# Reshaping a Minibinder Against a NusA N-Terminal Domain-Containing Protein

We started with a 74-residue minibinder that laid its third and fourth helices across a mostly helical face of its target, the NusA N-terminal domain-containing protein of Mycoplasmopsis cynos. Every structure and binding outcome here was predicted by computer, and none was measured.

Target sequence: MIKDQNIENSEQAIFYQTIKAYSESKKLPKETIIDIFKLEIQKVINKTFDPDAMIEIIYDDQNKIAKLLNIKGQAISDETVDMILKEGDNSEIQKFIYAKISDLPTKDKLKYKDGSEIVIEFFFNDLPFKSKAAILNGVKIEIKNARTY

Starting binder: SVKSKKEIIEELGSHPLGKGLAQEAIDKDMSAMEIMELVDKEYNKLKKKGENPDFVIFLSKIYIDLFLYELVNN

Predicted complex (target, then binder):
């Protein structure tokens, strides 16, 4: 799915460069950095937002992009959006957990029902700041452990 | 390849829309974490409104540079 290819490619390219630059700086394999980011992002999301979320990172060295996915996202109806916002007193739905069916491409609207599992691509900067800060601290700890050995 | 905090603030201020954020970072002697929060707030505000998409991407890059700085320097 491509909404605005220039913007999506830019965010994917930034994430790619983040992984590459950190791997080079710490002199650790890119695979090690990817695993640490994946684990720490999933841990924070599982604790705060959805214990069932499963995070994957697709690293494409050939095209110089990286994708951040929740492969156990939830497709939801507009009615379910309204219910979640009302019950939670929130101003917005977490788009890294939920995909609004009405926002999907036409071909996909018939494929998913309210509550269906859906793969959601999101960007690291889509996470709340406190979550990103917690991920940063977790990554710091895991990187120190990896370098020690 | 990891930029210093000073270099990142200078890059932020080199963008016409980023000058105010960079000046605030300097005036308040902000830590990298504080600058990340400042940039995050502007990023989300503009992204929600659908405004200034090129600047939104620029802020994303600035945030990540600060994130890397923090990871490298503890």
């Amino acid at each position: 799915m491509i909404k605005d290819q220039n913007i999506e490619n830019s965010e994917q390219a930034i994430f790619y460069q983040t992984i590459k630059a950190y791997s080079e700086s710490k002199k650790l394999p890119k695979e090690t950095i990817i695993d640490i980011f994946k684990l720490e992002i999933q841990k924070v999301i599982n604790k705060t937002f959805d214990p069932d979320a499963m995070i994957e990172i697709i690293y494409d060295d050939q095209n110089k992009i990286a994708k951040l996915l929740n492969i156990k996202g939830q497709a939801i109806s507009d009615e379910t959006v309204d219910m979640i916002l009302k019950e939670g007193d929130n101003s917005e739905i977490q788009k890294f957990i939920y995909a609004k069916i009405s926002d999907l491409p036409t071909k996909d609207k018939l494929k998913y029902k309210d509550g269906s599992e859906i793969v959601i691509e999101f960007f690291f900067n889509d996470l709340p700041f406190k979550s990103k800060a917690a991920i940063l601290n977790g990554v710091k700890i895991e990187i120190k452990n990896a370098r020690t050995y | 390849s990891v930029k210093s905090k000073k270099e990142i603030i200078e890059e932020l201020g080199s963008h016409p829309l980023g000058k105010g954020l960079a000046q605030e970072a300097i005036d308040k002697d902000m830590s990298a974490m504080e600058i990340m929060e400042l940039v995050d707030k502007e990023y989300n505000k503009l992204k929600k409104k659908g405004e200034n998409p090129d600047f939104v991407i620029f802020l994303s890059k600035i945030y990540i540079d600060l994130f890397l700085y923090e990871l490298v320097n503890n």

The binder's helix 4 ran along the target's Ile14, Thr18, Tyr22, Phe124 and Leu136. Helix 3 covered the target's Phe129 and made polar contacts with Glu11, Glu92, Asp126 and Lys132. Each variant was made from the best design so far, which we'll call the baseline, and judged against it.

## Ser60Ala

We began in helix 4, where the binder's Ser60 hydrogen-bonded to the target's Glu11 and Asn125. In the presence of Ser60Ala, predicted binding appeared enhanced, and this became the baseline.

Alanine only grazed those residues and the target's Ile14, while the binder's Lys47 gained a salt bridge to Glu11. Burying a hydroxyl may have cost more than its hydrogen bonds repaid, and alanine also suits a helix.

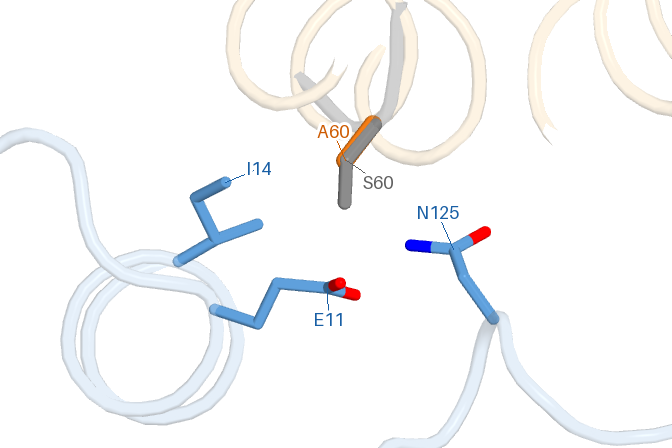
Ser60Ala beside the target's Glu11, Ile14 and Asn125, with the old side chain gray, the new one orange and target residues blue. Each close-up shows one of several predicted models, with close polar atoms joined by dashes; some don't hold up in repeat predictions, and the text doesn't count them.

## Glu70Phe

Farther along helix 4, Glu70 rested against the target's Leu136. Swapping it for phenylalanine seemed to hurt predicted binding badly, so we kept the baseline.

The ring still met Leu136. But glutamate had paired with the target's Lys140 in the starting model, so a charge may suit this spot better than an aromatic ring.

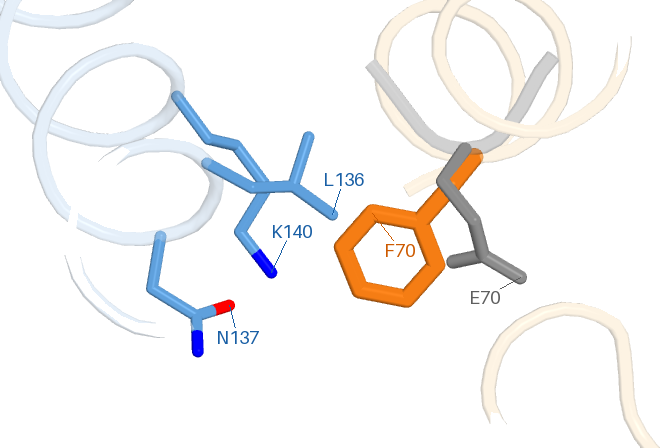
Glu70Phe with the target's Leu136, Asn137 and Lys140.

## Leu68Lys

The binder's Leu68 lay against the target's Thr18 and Tyr22. The bottom line on Leu68Lys was far poorer predicted binding, and it was dropped.

The model could not place this variant reliably, leaving no contacts to interpret. A charge was plausibly unwelcome on this largely nonpolar patch.

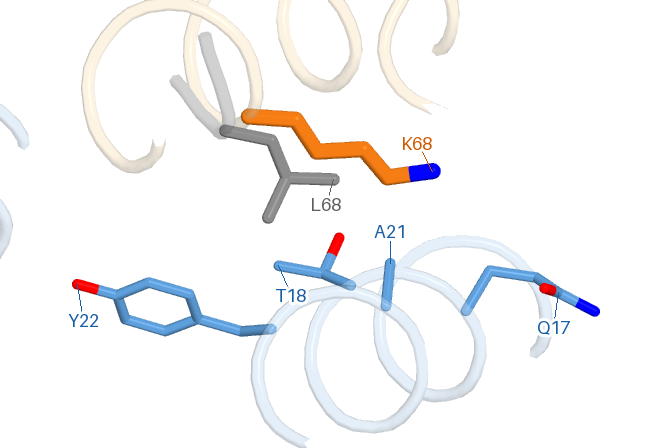
Leu68Lys near the target's Thr18, Ala21 and Tyr22.

## Asp40Gly

Over in helix 3, Asp40 leaned on the target's Phe129 and formed a salt bridge with Lys132. What Asp40Gly did, basically, was reduce predicted binding sharply, so aspartate stayed.

Glycine hardly reached Lys132 and gave up Phe129. Removing the side chain probably left a gap, and glycine may also have loosened the helix.

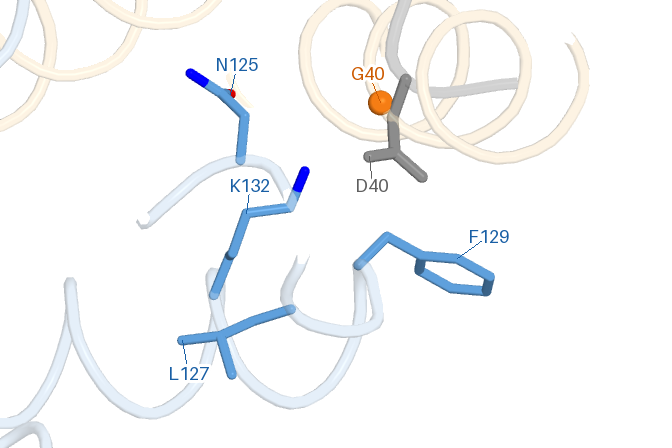
Asp40Gly with the target's Phe129 and Lys132.

## Asp40Ser

Next, the same aspartate, with its contacts to the target's Phe129 and Lys132, became serine. With Asp40Ser present, modelled binding appeared stronger, and we carried it forward alongside Ala60.

Serine stayed against Phe129 and hydrogen-bonded to Lys132, while the binder's Met36 reached the target's Leu136. The salt bridge was apparently dispensable if a small polar side chain kept both partners.

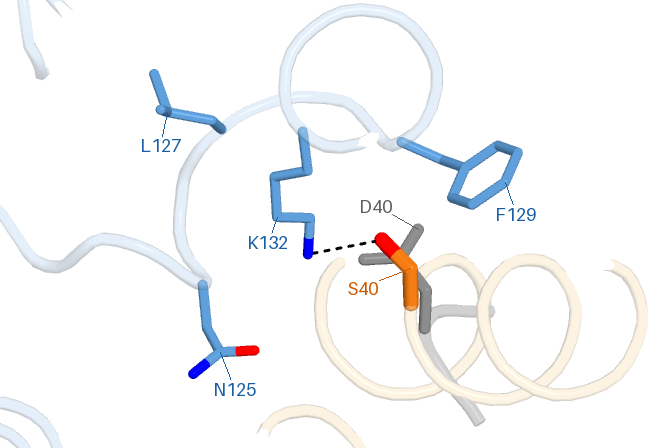
Asp40Ser with the target's Phe129 and Lys132.

## Tyr43Phe

One turn along helix 3, Tyr43 hydrogen-bonded to the target's Glu11 and Asp126 and pressed against Glu11 and Asn125. Tyr43Phe seemed to do serious harm to predicted binding, and we set it aside.

The ring kept Asn125, but the hydrogen bonds vanished. Since these side chains differ only by a hydroxyl, that group was probably anchoring the binder to the acidic pair.

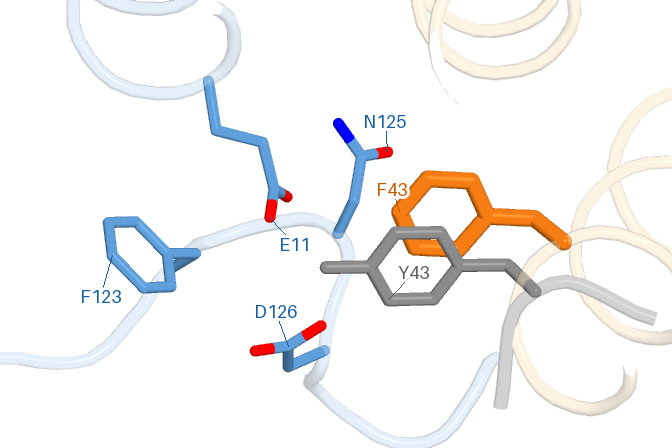
Tyr43Phe among the target's Glu11, Asn125 and Asp126.

## Leu71Tyr

Near the end of helix 4, Leu71 nestled among the target's Tyr22, Leu136 and Val139. For Leu71Tyr, the bottom line was much poorer predicted binding, and leucine stayed.

Tyrosine kept Tyr22 but traded Leu136 and Val139 for the target's Lys140. The larger, polar-tipped ring apparently did not fit this hydrophobic pocket.

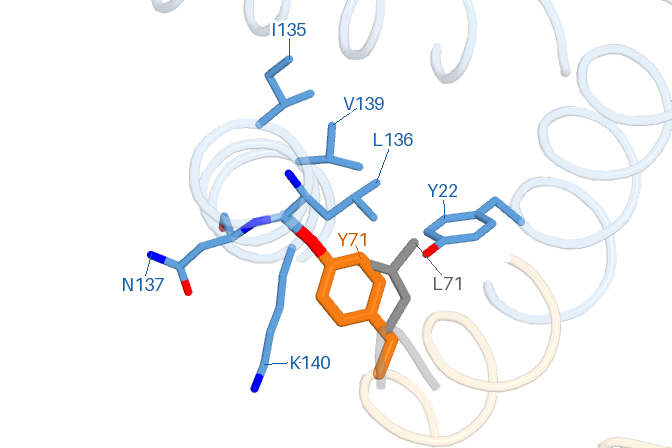
Leu71Tyr with the target's Tyr22, Leu136, Val139 and Lys140.

## Leu68Tyr

We returned to the binder's Leu68, still against the target's Thr18 and Tyr22. The effect of Leu68Tyr was to reduce predicted binding, leaving the baseline in place.

Tyrosine held Tyr22 and hydrogen-bonded to the target's Ser25, but left Thr18, and the binder's Leu71 lost the target's Val139. A new hydrogen bond apparently did not make up for disturbed packing.

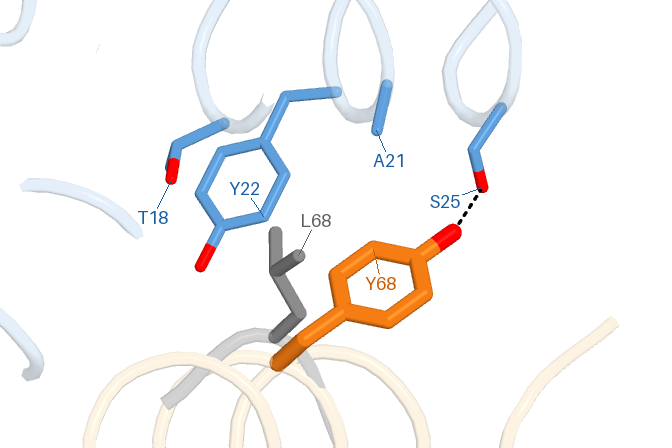
Leu68Tyr near the target's Thr18, Tyr22 and Ser25.

## Phe67Trp

Next door, the binder's Phe67 sat against the target's Phe124 and Leu136. In the presence of Phe67Trp, computed binding appeared diminished, so we kept phenylalanine.

Tryptophan held those partners and added the target's Thr18 and Phe37. Elsewhere, the binder's Lys48 lost its salt bridge to the target's Glu92. The bigger ring may have nudged the binder out of position despite touching more.

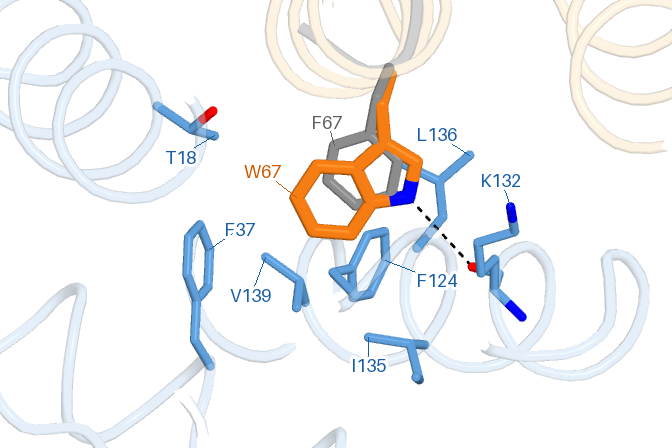
Phe67Trp among the target's Thr18, Phe37, Phe124 and Leu136.

## Met36Lys

Back in helix 3, Met36 touched the target's Leu136. Replacing it with lysine seemed to hurt predicted binding severely, and the mutation was dropped.

Lysine only brushed the target's Phe129 and Leu136. The binder's Glu70 and Leu71 also lost Leu136, and Glu70's salt bridge to the target's Lys140 broke. A charge here probably unsettled the surrounding hydrophobic cluster.

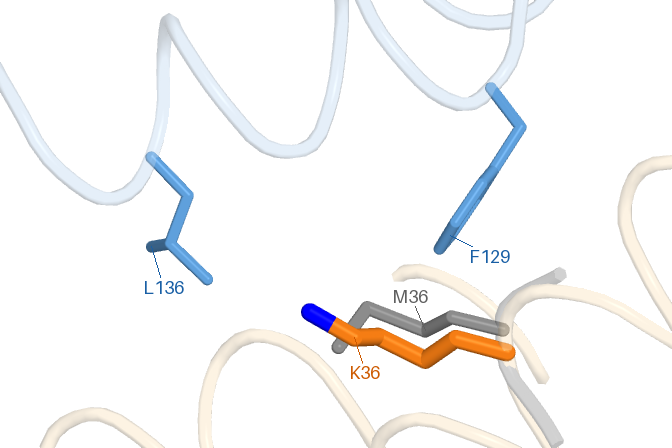
Met36Lys with the target's Phe129 and Leu136.

## Ala60Val

In the baseline, the binder's Ala60 lay against the target's Asn125. Ala60Val came down to far poorer predicted binding, so alanine stayed.

Valine contacted the target's Glu11, Ile14 and Asn125, but the binder's Ile57 lost Glu11. With alanine ahead of both serine and valine, this looked like a tight spot with little room for branching.

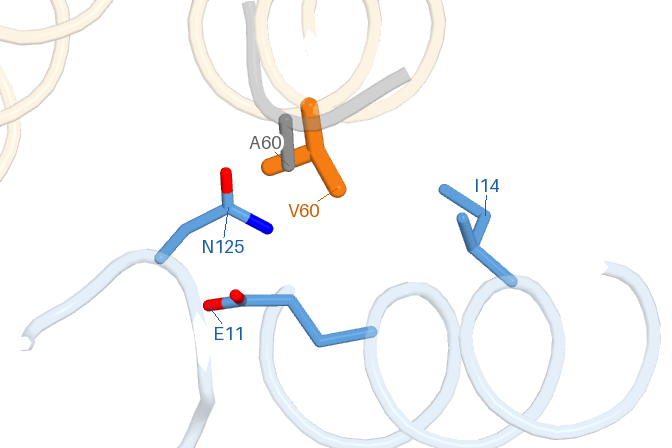
Ala60Val beside the target's Glu11, Ile14 and Asn125.

## Ile64Met

A turn along helix 4, Ile64 rested on the target's Ile14 and Thr18. What Ile64Met did was boost predicted binding, and it joined Ser40 and Ala60 in the baseline.

Methionine kept those partners and reached the target's Phe124, while the binder's Leu71 gained the target's Phe37. A longer, flexible chain probably filled this hydrophobic space more comfortably.

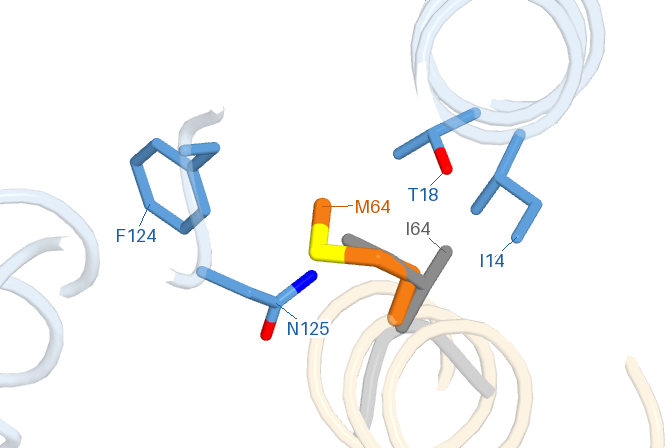
Ile64Met with the target's Ile14, Thr18 and Phe124.

## Leu71Lys

The binder's Leu71 now touched the target's Tyr22, Phe37, Leu136 and Val139. With Leu71Lys present, predicted binding appeared greatly diminished, and we kept leucine.

Of those partners lysine retained only Tyr22, lying instead against the target's Lys26, Lys140 and Ile143, with its charge close to that of Lys26. Like tyrosine, it abandoned the pocket, and repulsion probably added to the cost.

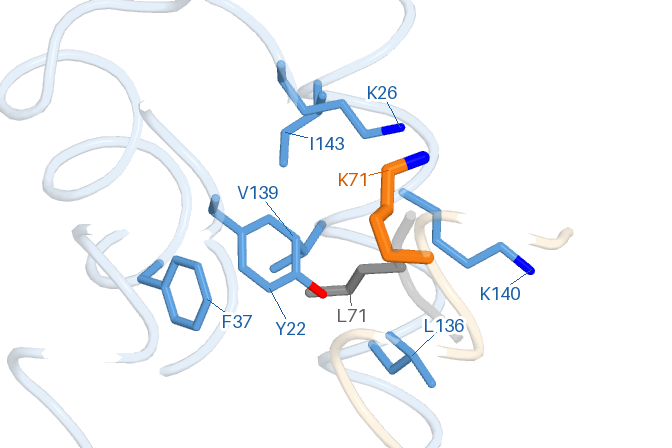
Leu71Lys among the target's Tyr22, Lys26, Phe37, Leu136, Val139 and Lys140.

## Asn74Lys

At the binder's tail, Asn74 made only glancing contact with the target's Lys140. Asn74Lys seemed not to matter for predicted binding, and it was not adopted.

Lysine was just as loosely engaged. A terminal residue probably had room to keep its charge out of the way.

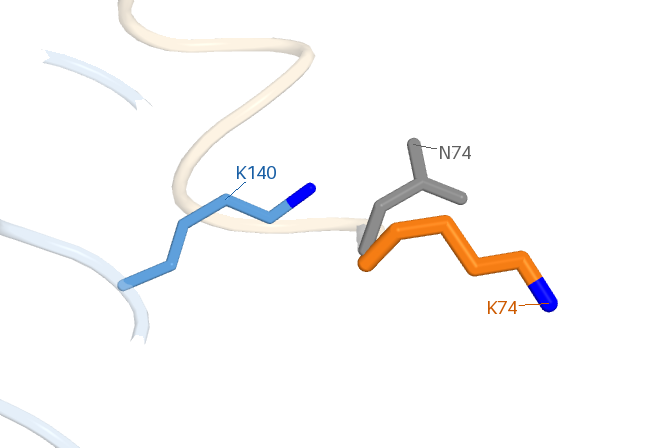
Asn74Lys near the target's Lys140.

## Tyr43Trp

We came back to the binder's Tyr43, which bonded to the target's Glu11 and Asp126 and leaned on Asn125. The bottom line on Tyr43Trp was poorer predicted binding, so tyrosine stayed.

Tryptophan kept only Asn125. The binder's Lys47 also lost its salt bridge to Glu11, and Ser40 its hydrogen bond to the target's Lys132. As with phenylalanine, a ring apparently could not stand in for the hydroxyl.

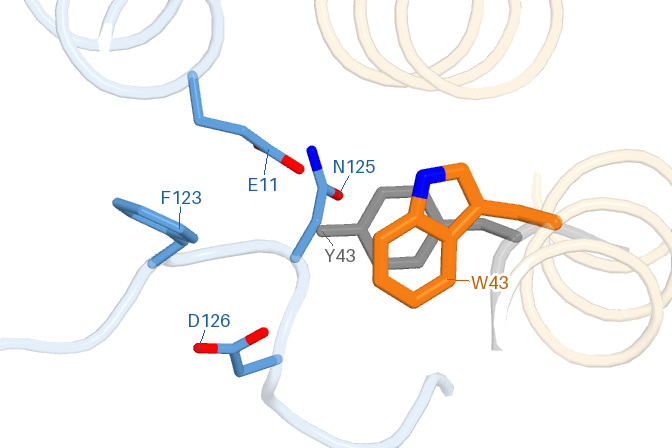
Tyr43Trp among the target's Glu11, Asn125 and Asp126.

## Leu68Ile

By now the binder's Leu68 lay against the target's Ala21 and Tyr22. Leu68Ile basically left predicted binding as it was, and the baseline stood.

Isoleucine contacted the target's Thr18 instead. Set beside lysine and tyrosine, this suggested that a medium-sized aliphatic side chain mattered more than its exact partners.

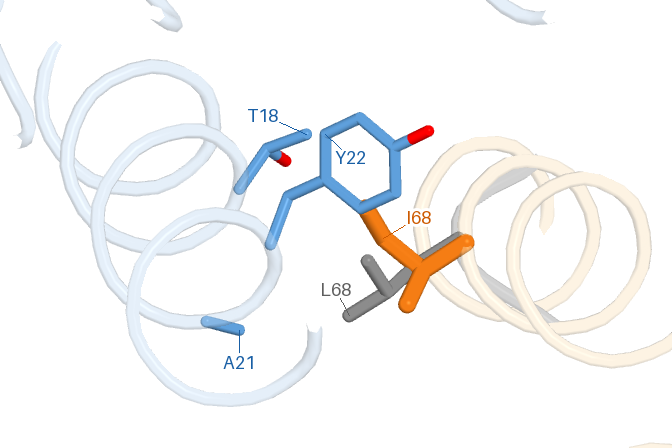
Leu68Ile near the target's Thr18, Ala21 and Tyr22.

## Pro53Ser

At the start of helix 4, Pro53 touched the target's Ile7. In the presence of Pro53Ser, modelled binding appeared unaffected, and we kept proline.

Serine made no consistent contact with the target, so this peripheral touch probably contributed little.

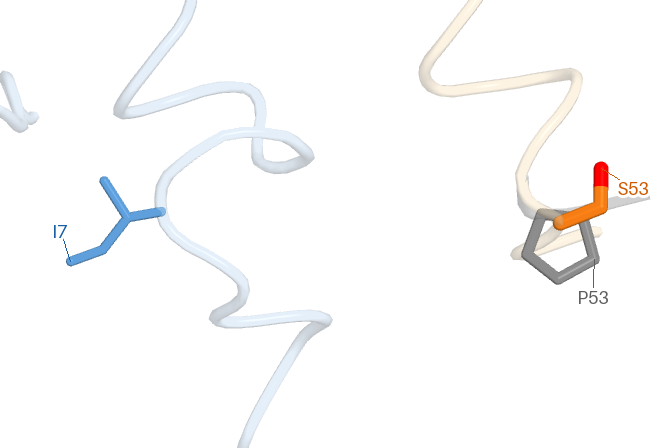
Pro53Ser beside the target's Ile7.

## Glu37Gly

In helix 3, the binder's Glu37 lay against the target's Phe129. Changing it to glycine seemed to make little difference to predicted binding, and it was not carried forward.

Glycine scarcely met the ring. Unlike position 40, this site apparently could spare its side chain.

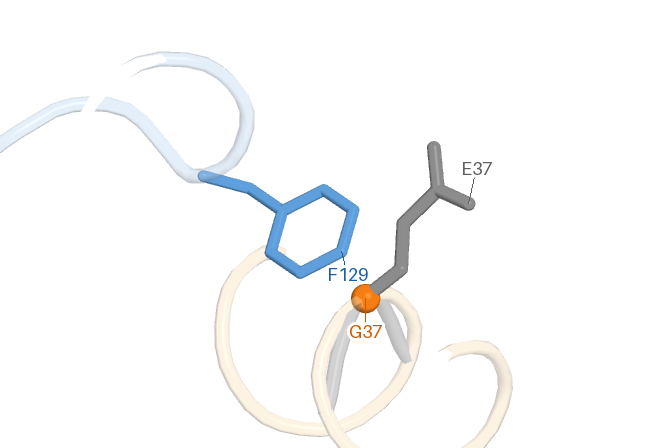
Glu37Gly beside the target's Phe129.

## Glu37Ala

The same glutamate, still against the target's Phe129, was then changed to alanine. The bottom line on Glu37Ala was essentially unchanged predicted binding, so the baseline stood.

Alanine kept the Phe129 contact, and the binder's Lys48 gained a hydrogen bond to the target's Ser91. As with glycine, the charge appeared unnecessary.

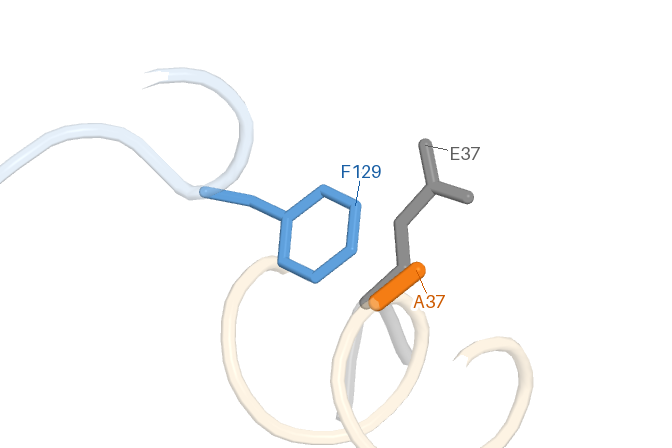
Glu37Ala beside the target's Phe129.

## What the target wanted

The best design was Asp40Ser/Ser60Ala/Ile64Met. It was predicted to bind far better than the start, with a confidently modelled interface.

Final binder: SVKSKKEIIEELGSHPLGKGLAQEAIDKDMSAMEIMELVSKEYNKLKKKGENPDFVIFLAKIYMDLFLYELVNN

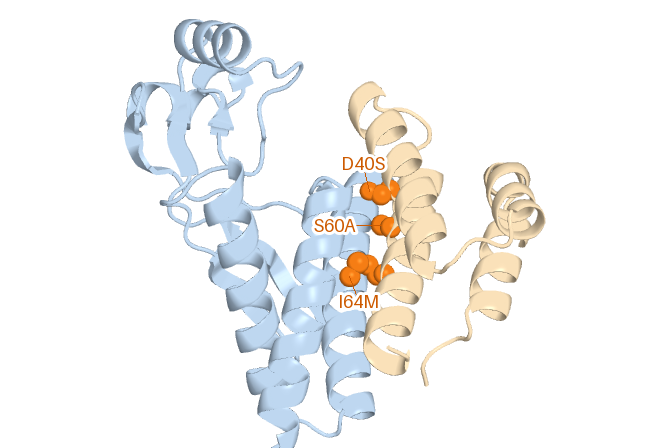
The final complex, with the target pale blue, the binder pale orange and the side chains of Asp40Ser/Ser60Ala/Ile64Met as orange spheres.

So what did the predictions favor? First, they favored well-fitted hydrophobic side chains along the binder's helix 4. That meant methionine at 64 reaching the target's Phe124, phenylalanine at 67, leucine or isoleucine at 68, and leucine at 71 among the target's Tyr22, Phe37, Leu136 and Val139. From helix 3, Met36 added cover for Leu136.

Second, they favored particular polar partners. The binder's Tyr43 offered its hydroxyl to the target's Glu11 and Asp126, and the binder's Glu70 sat by the target's Lys140. Third, they favored small residues at close approaches: alanine at binder position 60, and serine at 40 against the target's Phe129 and Lys132. Binder positions 37, 53 and 74 tolerated the substitutions tried.

The things to avoid, by these predictions, were lysine at binder positions 36, 68 and 71, larger rings at 67, 68 and 71, phenylalanine at 70, glycine at 40, valine at 60, and losing the hydroxyl at 43. Extra contacts often came with poorer predicted binding, so the target seemed to reward a side chain that fit its site and left its neighbors' contacts intact.